# Side-chain changes in a minibinder against a Dethiobacter nucleotidyltransferase domain

A mostly helical surface with exposed hydrocarbon and aromatic groups, bordered by charged and polar residues, poses a particular chemical problem: a binder must cover the nonpolar area without crowding it or stranding polar groups away from water. Here that surface belonged to a polymerase beta nucleotidyltransferase domain-containing protein from Dethiobacter, and the binder was a 78-residue miniprotein. All structures and binding outcomes were computed, and none was measured.

Target sequence: MERMDHQANIMEIMAEAVRFGCRKEQLAEEQFLKKLLTGDVNAHSRLRYALAKGISRYLGSMDDNLESVYVYGSTMNDNAGFSSDIDLIVKVKSKNGKTRRAFEILDSFLRISYKILLADDELPIKCMLDVQLVDQRDIEQKINYGSVISSHNIVPVKVWSRETATVPA

Starting binder: MSEEKKIFARILNILMEIFFNGAGGDDDSEDIKEIIEQLKEEIEILRKKAEKDSGNSSIFKEVAEILTDVLKYFEEKK

The two are predicted to dock like this:
Amino acid sequence: MERMDHQANIMEIMAEAVRFGCRKEQLAEEQFLKKLLTGDVNAHSRLRYALAKGISRYLGSMDDNLESVYVYGSTMNDNAGFSSDIDLIVKVKSKNGKTRRAFEILDSFLRISYKILLADDELPIKCMLDVQLVDQRDIEQKINYGSVISSHNIVPVKVWSRETATVPA
Amino acid sequence: MSEEKKIFARILNILMEIFFNGAGGDDDSEDIKEIIEQLKEEIEILRKKAEKDSGNSSIFKEVAEILTDVLKYFEEKK
Repeated sequence: MERMDHQANIMEIMAEAVRFGCRKEQLAEEQFLKKLLTGDVNAHSRLRYALAKGISRYLGSMDDNLESVYVYGSTMNDNAGFSSDIDLIVKVKSKNGKTRRAFEILDSFLRISYKILLADDELPIKCMLDVQLVDQRDIEQKINYGSVISSHNIVPVKVWSRETATVPA
Repeated sequence: MSEEKKIFARILNILMEIFFNGAGGDDDSEDIKEIIEQLKEEIEILRKKAEKDSGNSSIFKEVAEILTDVLKYFEEKK
């Protein structure tokens, strides 16, 4: 098995999210970081969207149980603040404790990376990720968060899929 | 990237690799034991740096606590 690059580095995931925000806001890094520090909702929403993509690639490369990841909530409505979590619906082959535990571990490291980025270890954030697992049955029967995935009011956005992620390098 | 941030990032990758490769399938106990001992050394490095680093001490203390809790989880599964 060929070893993929180490983009699975959590600090690189955060750095890439900052670069994404800089591109989308057409700002230099210093200016984007200042917007984050002043609570600008567009900056925080851009950062969180990019973090969702980065962590999905990271975990998807390691956990064969992941099929796709969707983002909704304040991130997609350009309304995220300092303490907003990232609302994720994660389609899985099986709703199991192993995948949920992996997200909990990743959440802890992501939260620390975020505090480092903002140079503020007193941030009142308990979780960066709000993860809701769904399987194919949930989606087909529109039960649990499977009903949210097809919602015309919430309109979750797919940010990662195994089918597209398996394109050869 | 500072030495502390490099340690932090490396530890996550090691934990996830153990979690998915060690817990989900092949349990090569000697390799896992070596990795666990390496993690203990990394945690101690972070604790010592937290004692000396007035600018980031609470962050590195929190990291060391999280890593200790996760490491206990893996050790209890043995």

The starting binder faced the target with helices 1 and 3. Each round mutated the incumbent, the best design up to that point, and was compared with it.

## 1. A9->Q

A9->Q ranked lower, and the starting design remained the incumbent. A9, in binder helix 1, had rested against N9 in a target loop. With glutamine, the complex could not be modelled reliably, so the new contacts were unknown. A methyl group may suit this close approach better than a longer, polar side chain.

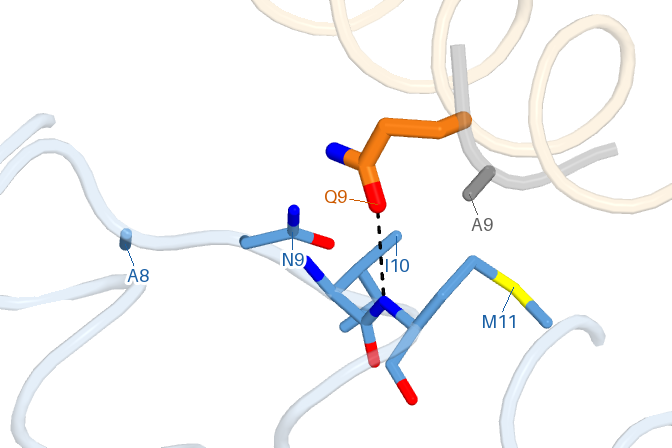
A9->Q beside target A8, N9, I10 and M11, with the old side chain in gray, the new one in orange and target residues in blue. Dashes in these pictures mark polar contacts in a single prediction; a bond that most other predictions lack is treated as absent in the text.

## 2. M1->K

M1->K was predicted to be neutral and was not retained. The binder's N-terminal methionine had touched target M11, whereas lysine found no lasting partner, and binder K5 also lost contact with target I116. These peripheral contacts apparently contributed little.

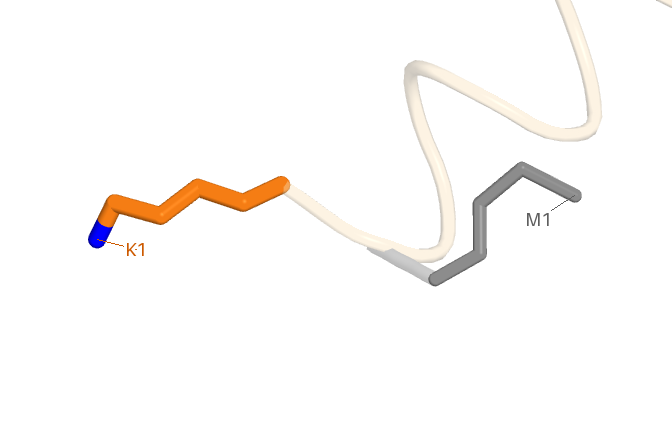
M1->K, with the old binder superimposed on the new pose and no target residue near enough to draw.

## 3. N13->E and A23->N

Together, N13->E and A23->N left the ranking essentially unchanged, and neither was kept. In helix 1, N13 had hydrogen-bonded to target Y58; glutamate lay against target Q7 instead. Loop residue A23 had only grazed target K98, and asparagine made no persistent contact. The hydrogen bond seemed dispensable, although the two mutations could have offset each other.

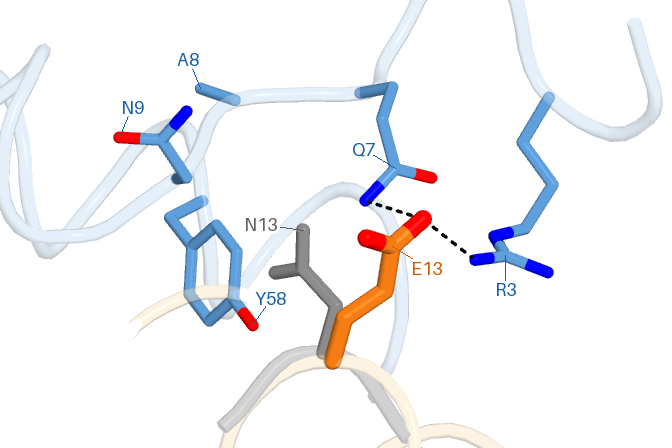
N13->E with target R3, Q7, A8, N9 and Y58.

## 4. F19->L

F19->L gave a predicted gain and entered the incumbent. Both side chains, projecting from helix 1, packed against target K98, R101 and A102, while binder K5 lost its contact with target I116. The unchanged partners did not explain the gain, but leucine may fit more easily than a rigid ring between alanine and the aliphatic stems of lysine and arginine.

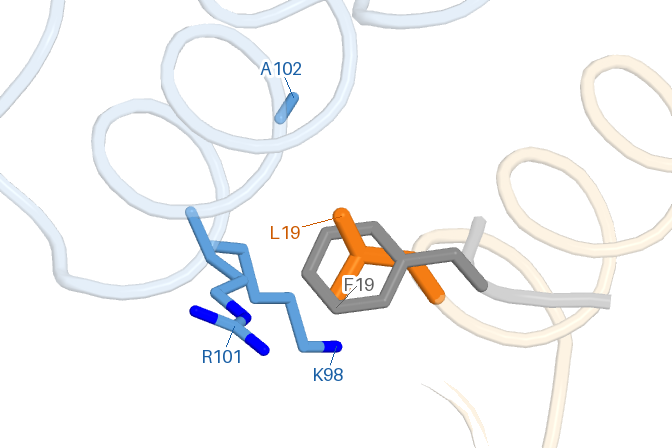
F19->L with target K98, R101 and A102.

## 5. L12->E

L12->E was predicted to be beneficial and was carried forward. Leucine in helix 1 had packed against target I10, Y58 and F109. Glutamate kept those partners, reached target N9, and formed hydrogen bonds to the I10 backbone and to Y58. Nearby, binder F8 exchanged target I10 and F109 for I116, and binder M16 lost Y58.

A carboxylate is costly to remove from water unless it finds hydrogen-bond donors. Here a backbone amide and a tyrosine hydroxyl probably repaid that cost, while the methylene groups preserved some nonpolar packing.

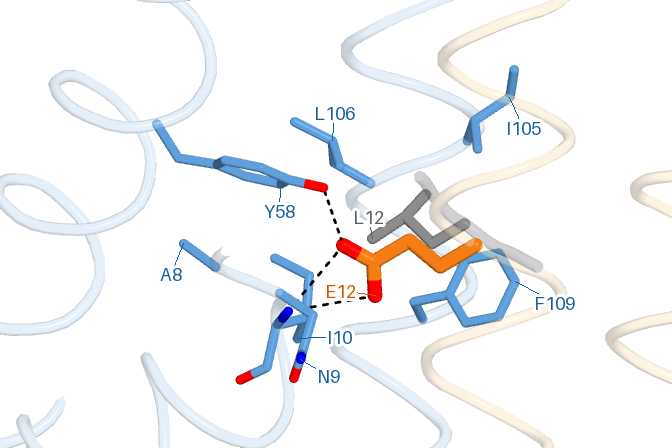
L12->E with target A8, N9, I10, Y58, I105, L106 and F109.

## 6. E12->L and L19->Y

The combination of E12->L and L19->Y produced a large predicted loss and was discarded. No reliable pose emerged to show what replaced the E12 hydrogen bonds or the packing of L19 against target K98, R101 and A102.

Reverting position 12 presumably gave up the preceding gain. However, the round 4 design also carried L12, had a defined pose, and differed from this variant only at position 19, which implicated tyrosine. Since phenylalanine had been accommodated there, the added hydroxyl may have lacked room or a partner.

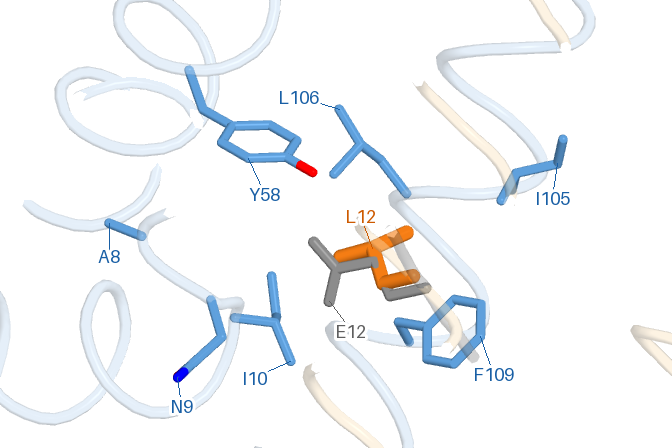
E12->L with target A8, N9, I10, Y58, I105, L106 and F109.

## 7. L15->Y

L15->Y ranked far lower, so leucine stayed. This helix 1 residue had packed against target F109, and the tyrosine variant could not be placed on the target with confidence. A bulkier ring with a polar tip may have been too much for this nonpolar contact.

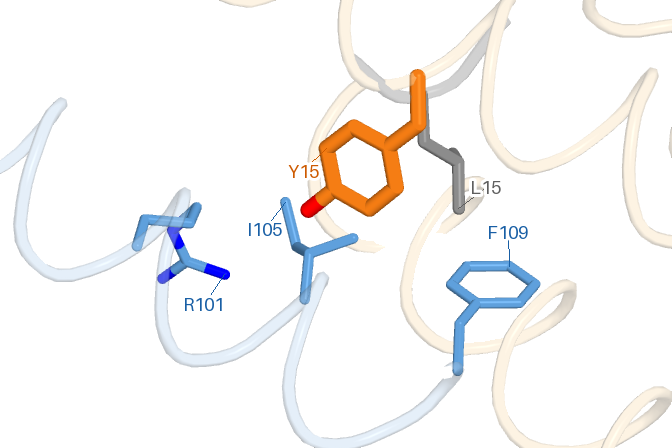
L15->Y with target R101, I105 and F109.

## 8. F20->R

A large predicted loss followed F20->R, which was rejected. From helix 1, F20 had contacted target L59, M62, D63, K98 and A102; arginine yielded no dependable model of the complex. Although D63 offered a possible counter-charge, the ring's surroundings were largely nonpolar and also included the positive K98. Arginine probably sacrificed packing while bringing charge into an unsuitable pocket.

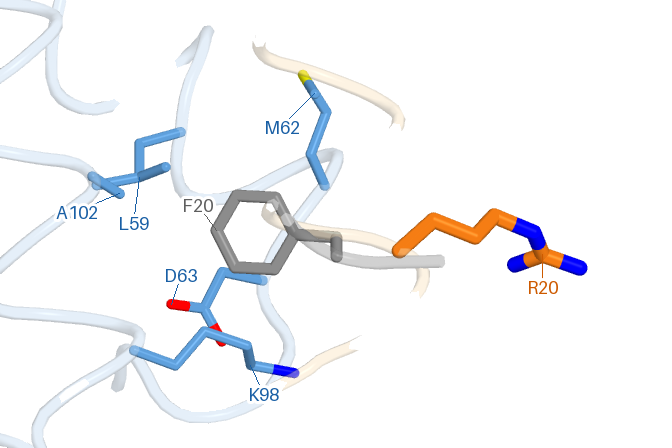
F20->R with target L59, M62, D63, K98 and A102.

## 9. K5->V

K5->V was predicted to be deleterious and was dropped. Either residue, early in helix 1, touched target M11. Binder L15 gained target I105, but packing was lost between binder M1 and target I116, binder E62 and target K115, and binder L67 and target F109. The local contact offered no explanation; valine's weaker helix propensity may have contributed.

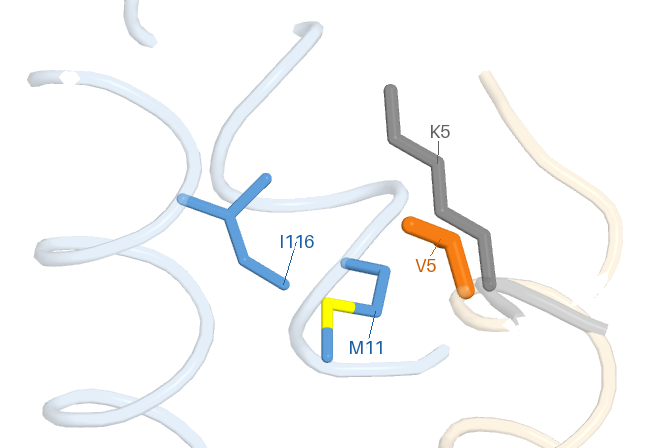
K5->V with target M11 and I116.

## 10. S57->K and Y73->A

The variant carrying S57->K and Y73->A ranked higher and became the incumbent. Loop position 57 had no steady target contact before or after. In helix 3, Y73 had lain against target R101, and alanine gave up that contact. Binder I59 gained target A119, while binder E12, L15 and S58 lost packing against target Y58, F109 and D121, respectively.

Lysine may have complemented the nearby acidic D121, or removing the ring may have eased the fit. Neither mutation was tested alone, so the gain could not be assigned.

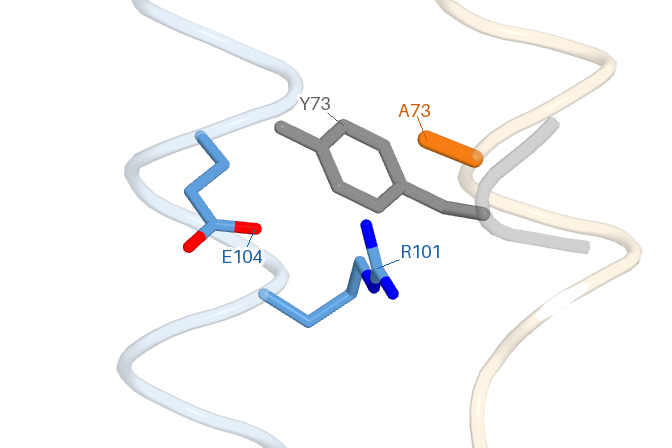
Y73->A with target R101 and E104.

## 11. I59->M

I59->M ranked far below the incumbent and was not adopted. Isoleucine, at the start of helix 3, had touched target A119; methionine packed against target I112 and I116 instead. Binder F8 and L15 gained target M11 and F109, respectively, but binder I66 and L67 both lost I112. The longer, flexible side chain may have changed how helix 3 sat on the target.

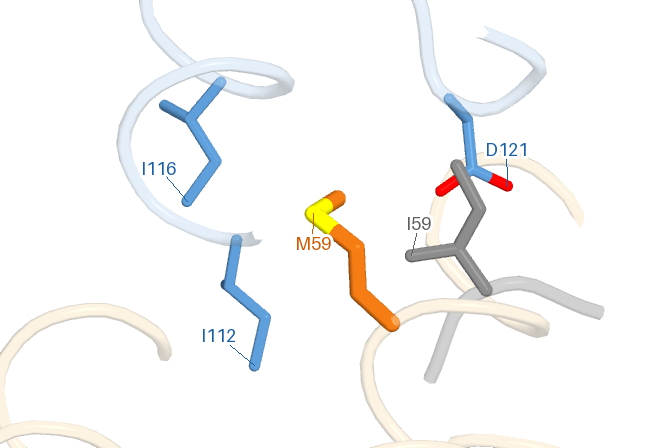
I59->M with target I112, I116 and D121, the old binder superimposed on the new pose.

## 12. I7->L

I7->L brought a predicted gain and was retained. Neither residue at this helix 1 position made steady contact with the target. Elsewhere, binder F8 gained target M11, binder L15 gained F109, and the binder S58 backbone hydrogen-bonded to D121. Binder I59, I66 and L67 lost target A119, I112 and F109, respectively. The benefit was probably indirect, perhaps through leucine's higher helix propensity or better packing within the binder.

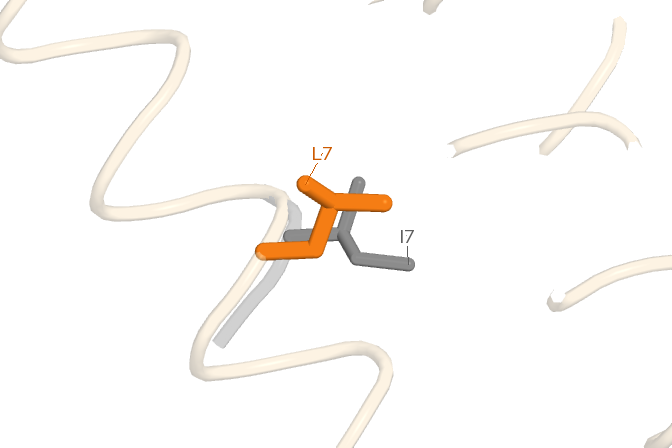
I7->L, with no target residue close enough to be shown.

## 13. E12->Y

E12->Y was predicted to be strongly deleterious, and glutamate was kept. Tyrosine abandoned the hydrogen bonds to target I10 and Y58, instead packing against target I105, S108 and F109 and hydrogen-bonding to S108. Binder A9 shifted from target N9 to M11, and binder F8 and I11 lost target M11 and F109, respectively. The ring apparently could not occupy the space that had held leucine or glutamate, and its new contacts did not compensate.

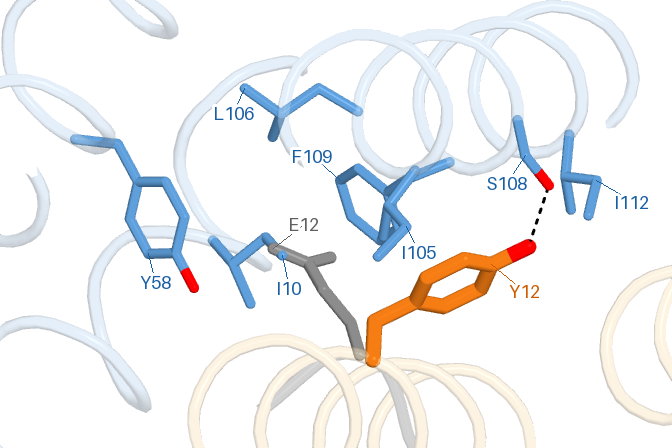
E12->Y with target I10, Y58, I105, L106, S108, F109 and I112.

## 14. I11->A and I66->T

Paired, I11->A and I66->T ranked lower and were both set aside. In helix 1, alanine still touched target F109, as isoleucine had. In helix 3, I66 had covered target S108 and F109, whereas threonine contacted I112. Binder L67 and F74 gained target F109 and I105, respectively, but binder S58 lost its hydrogen bonds to D121. Both mutations removed hydrocarbon near F109, a plausible cause, though their effects could not be separated.

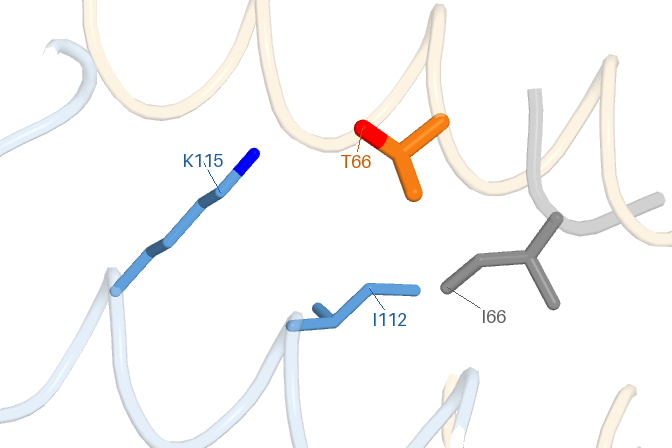
I66->T with target I112 and K115, the old binder overlaid on the new pose.

## 15. I59->M

Applied to the incumbent now carrying L7, I59->M again gave a large predicted loss and was rejected. Methionine preserved isoleucine's packing against target I112 and I116 and its backbone hydrogen bond to D121, and added packing against K115 and D121. However, binder M16, E62 and I66 lost target A102, I112 and F109, respectively. As in round 11, new local contacts came with losses further along helix 3, suggesting that the compact, branched isoleucine seated it better.

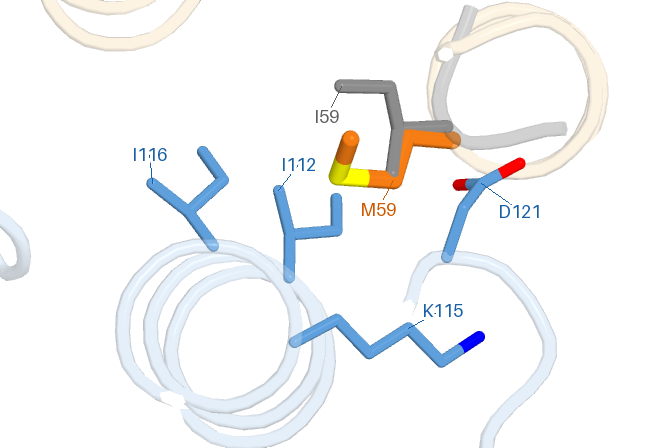
I59->M with target I112, K115, I116 and D121.

## The final design and the target's preferences

The best design overall was the round 12 incumbent, carrying I7->L, L12->E, F19->L, S57->K and Y73->A. It ranked far higher than the starting binder, and its interface was predicted with confidence.

Final binder: MSEEKKLFARIENILMEILFNGAGGDDDSEDIKEIIEQLKEEIEILRKKAEKDSGNKSIFKEVAEILTDVLKAFEEKK

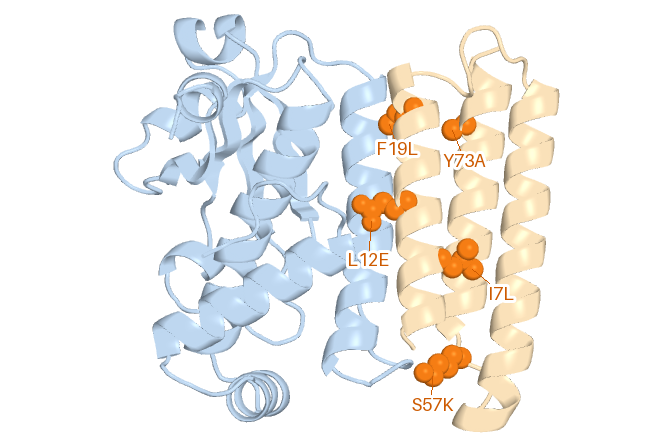
The final complex, with the target in pale blue, the binder in pale orange and side chains that differ from the start as orange spheres.

The predictions favored a largely hydrophobic face on binder helix 1, with one well-partnered charge: E12, hydrogen-bonded to target Y58 and the I10 backbone. Around it, they favored a small residue at 9, leucine at 15 against target I105 and F109, leucine at 19 against K98, R101 and A102, and phenylalanine at 20 beside L59 and M62. Binder F8 and M16 extended this face but were never varied. Away from the interface, leucine was preferred at 7.

On helix 3, the models favored isoleucine at 59 against target I112 and I116. Binder I66 covered target F109, S58 hydrogen-bonded to D121, and E62 formed a salt bridge with K115, although none was tested alone. K57 and A73 were supported only as a pair.

The predictions disfavored tyrosine at 12, 15 and probably 19, arginine at 20, glutamine at 9, valine at 5, methionine at 59, and trimming 11 and 66 together. Overall, they favored closely fitting nonpolar side chains over added bulk, with charge placed where the target could satisfy it.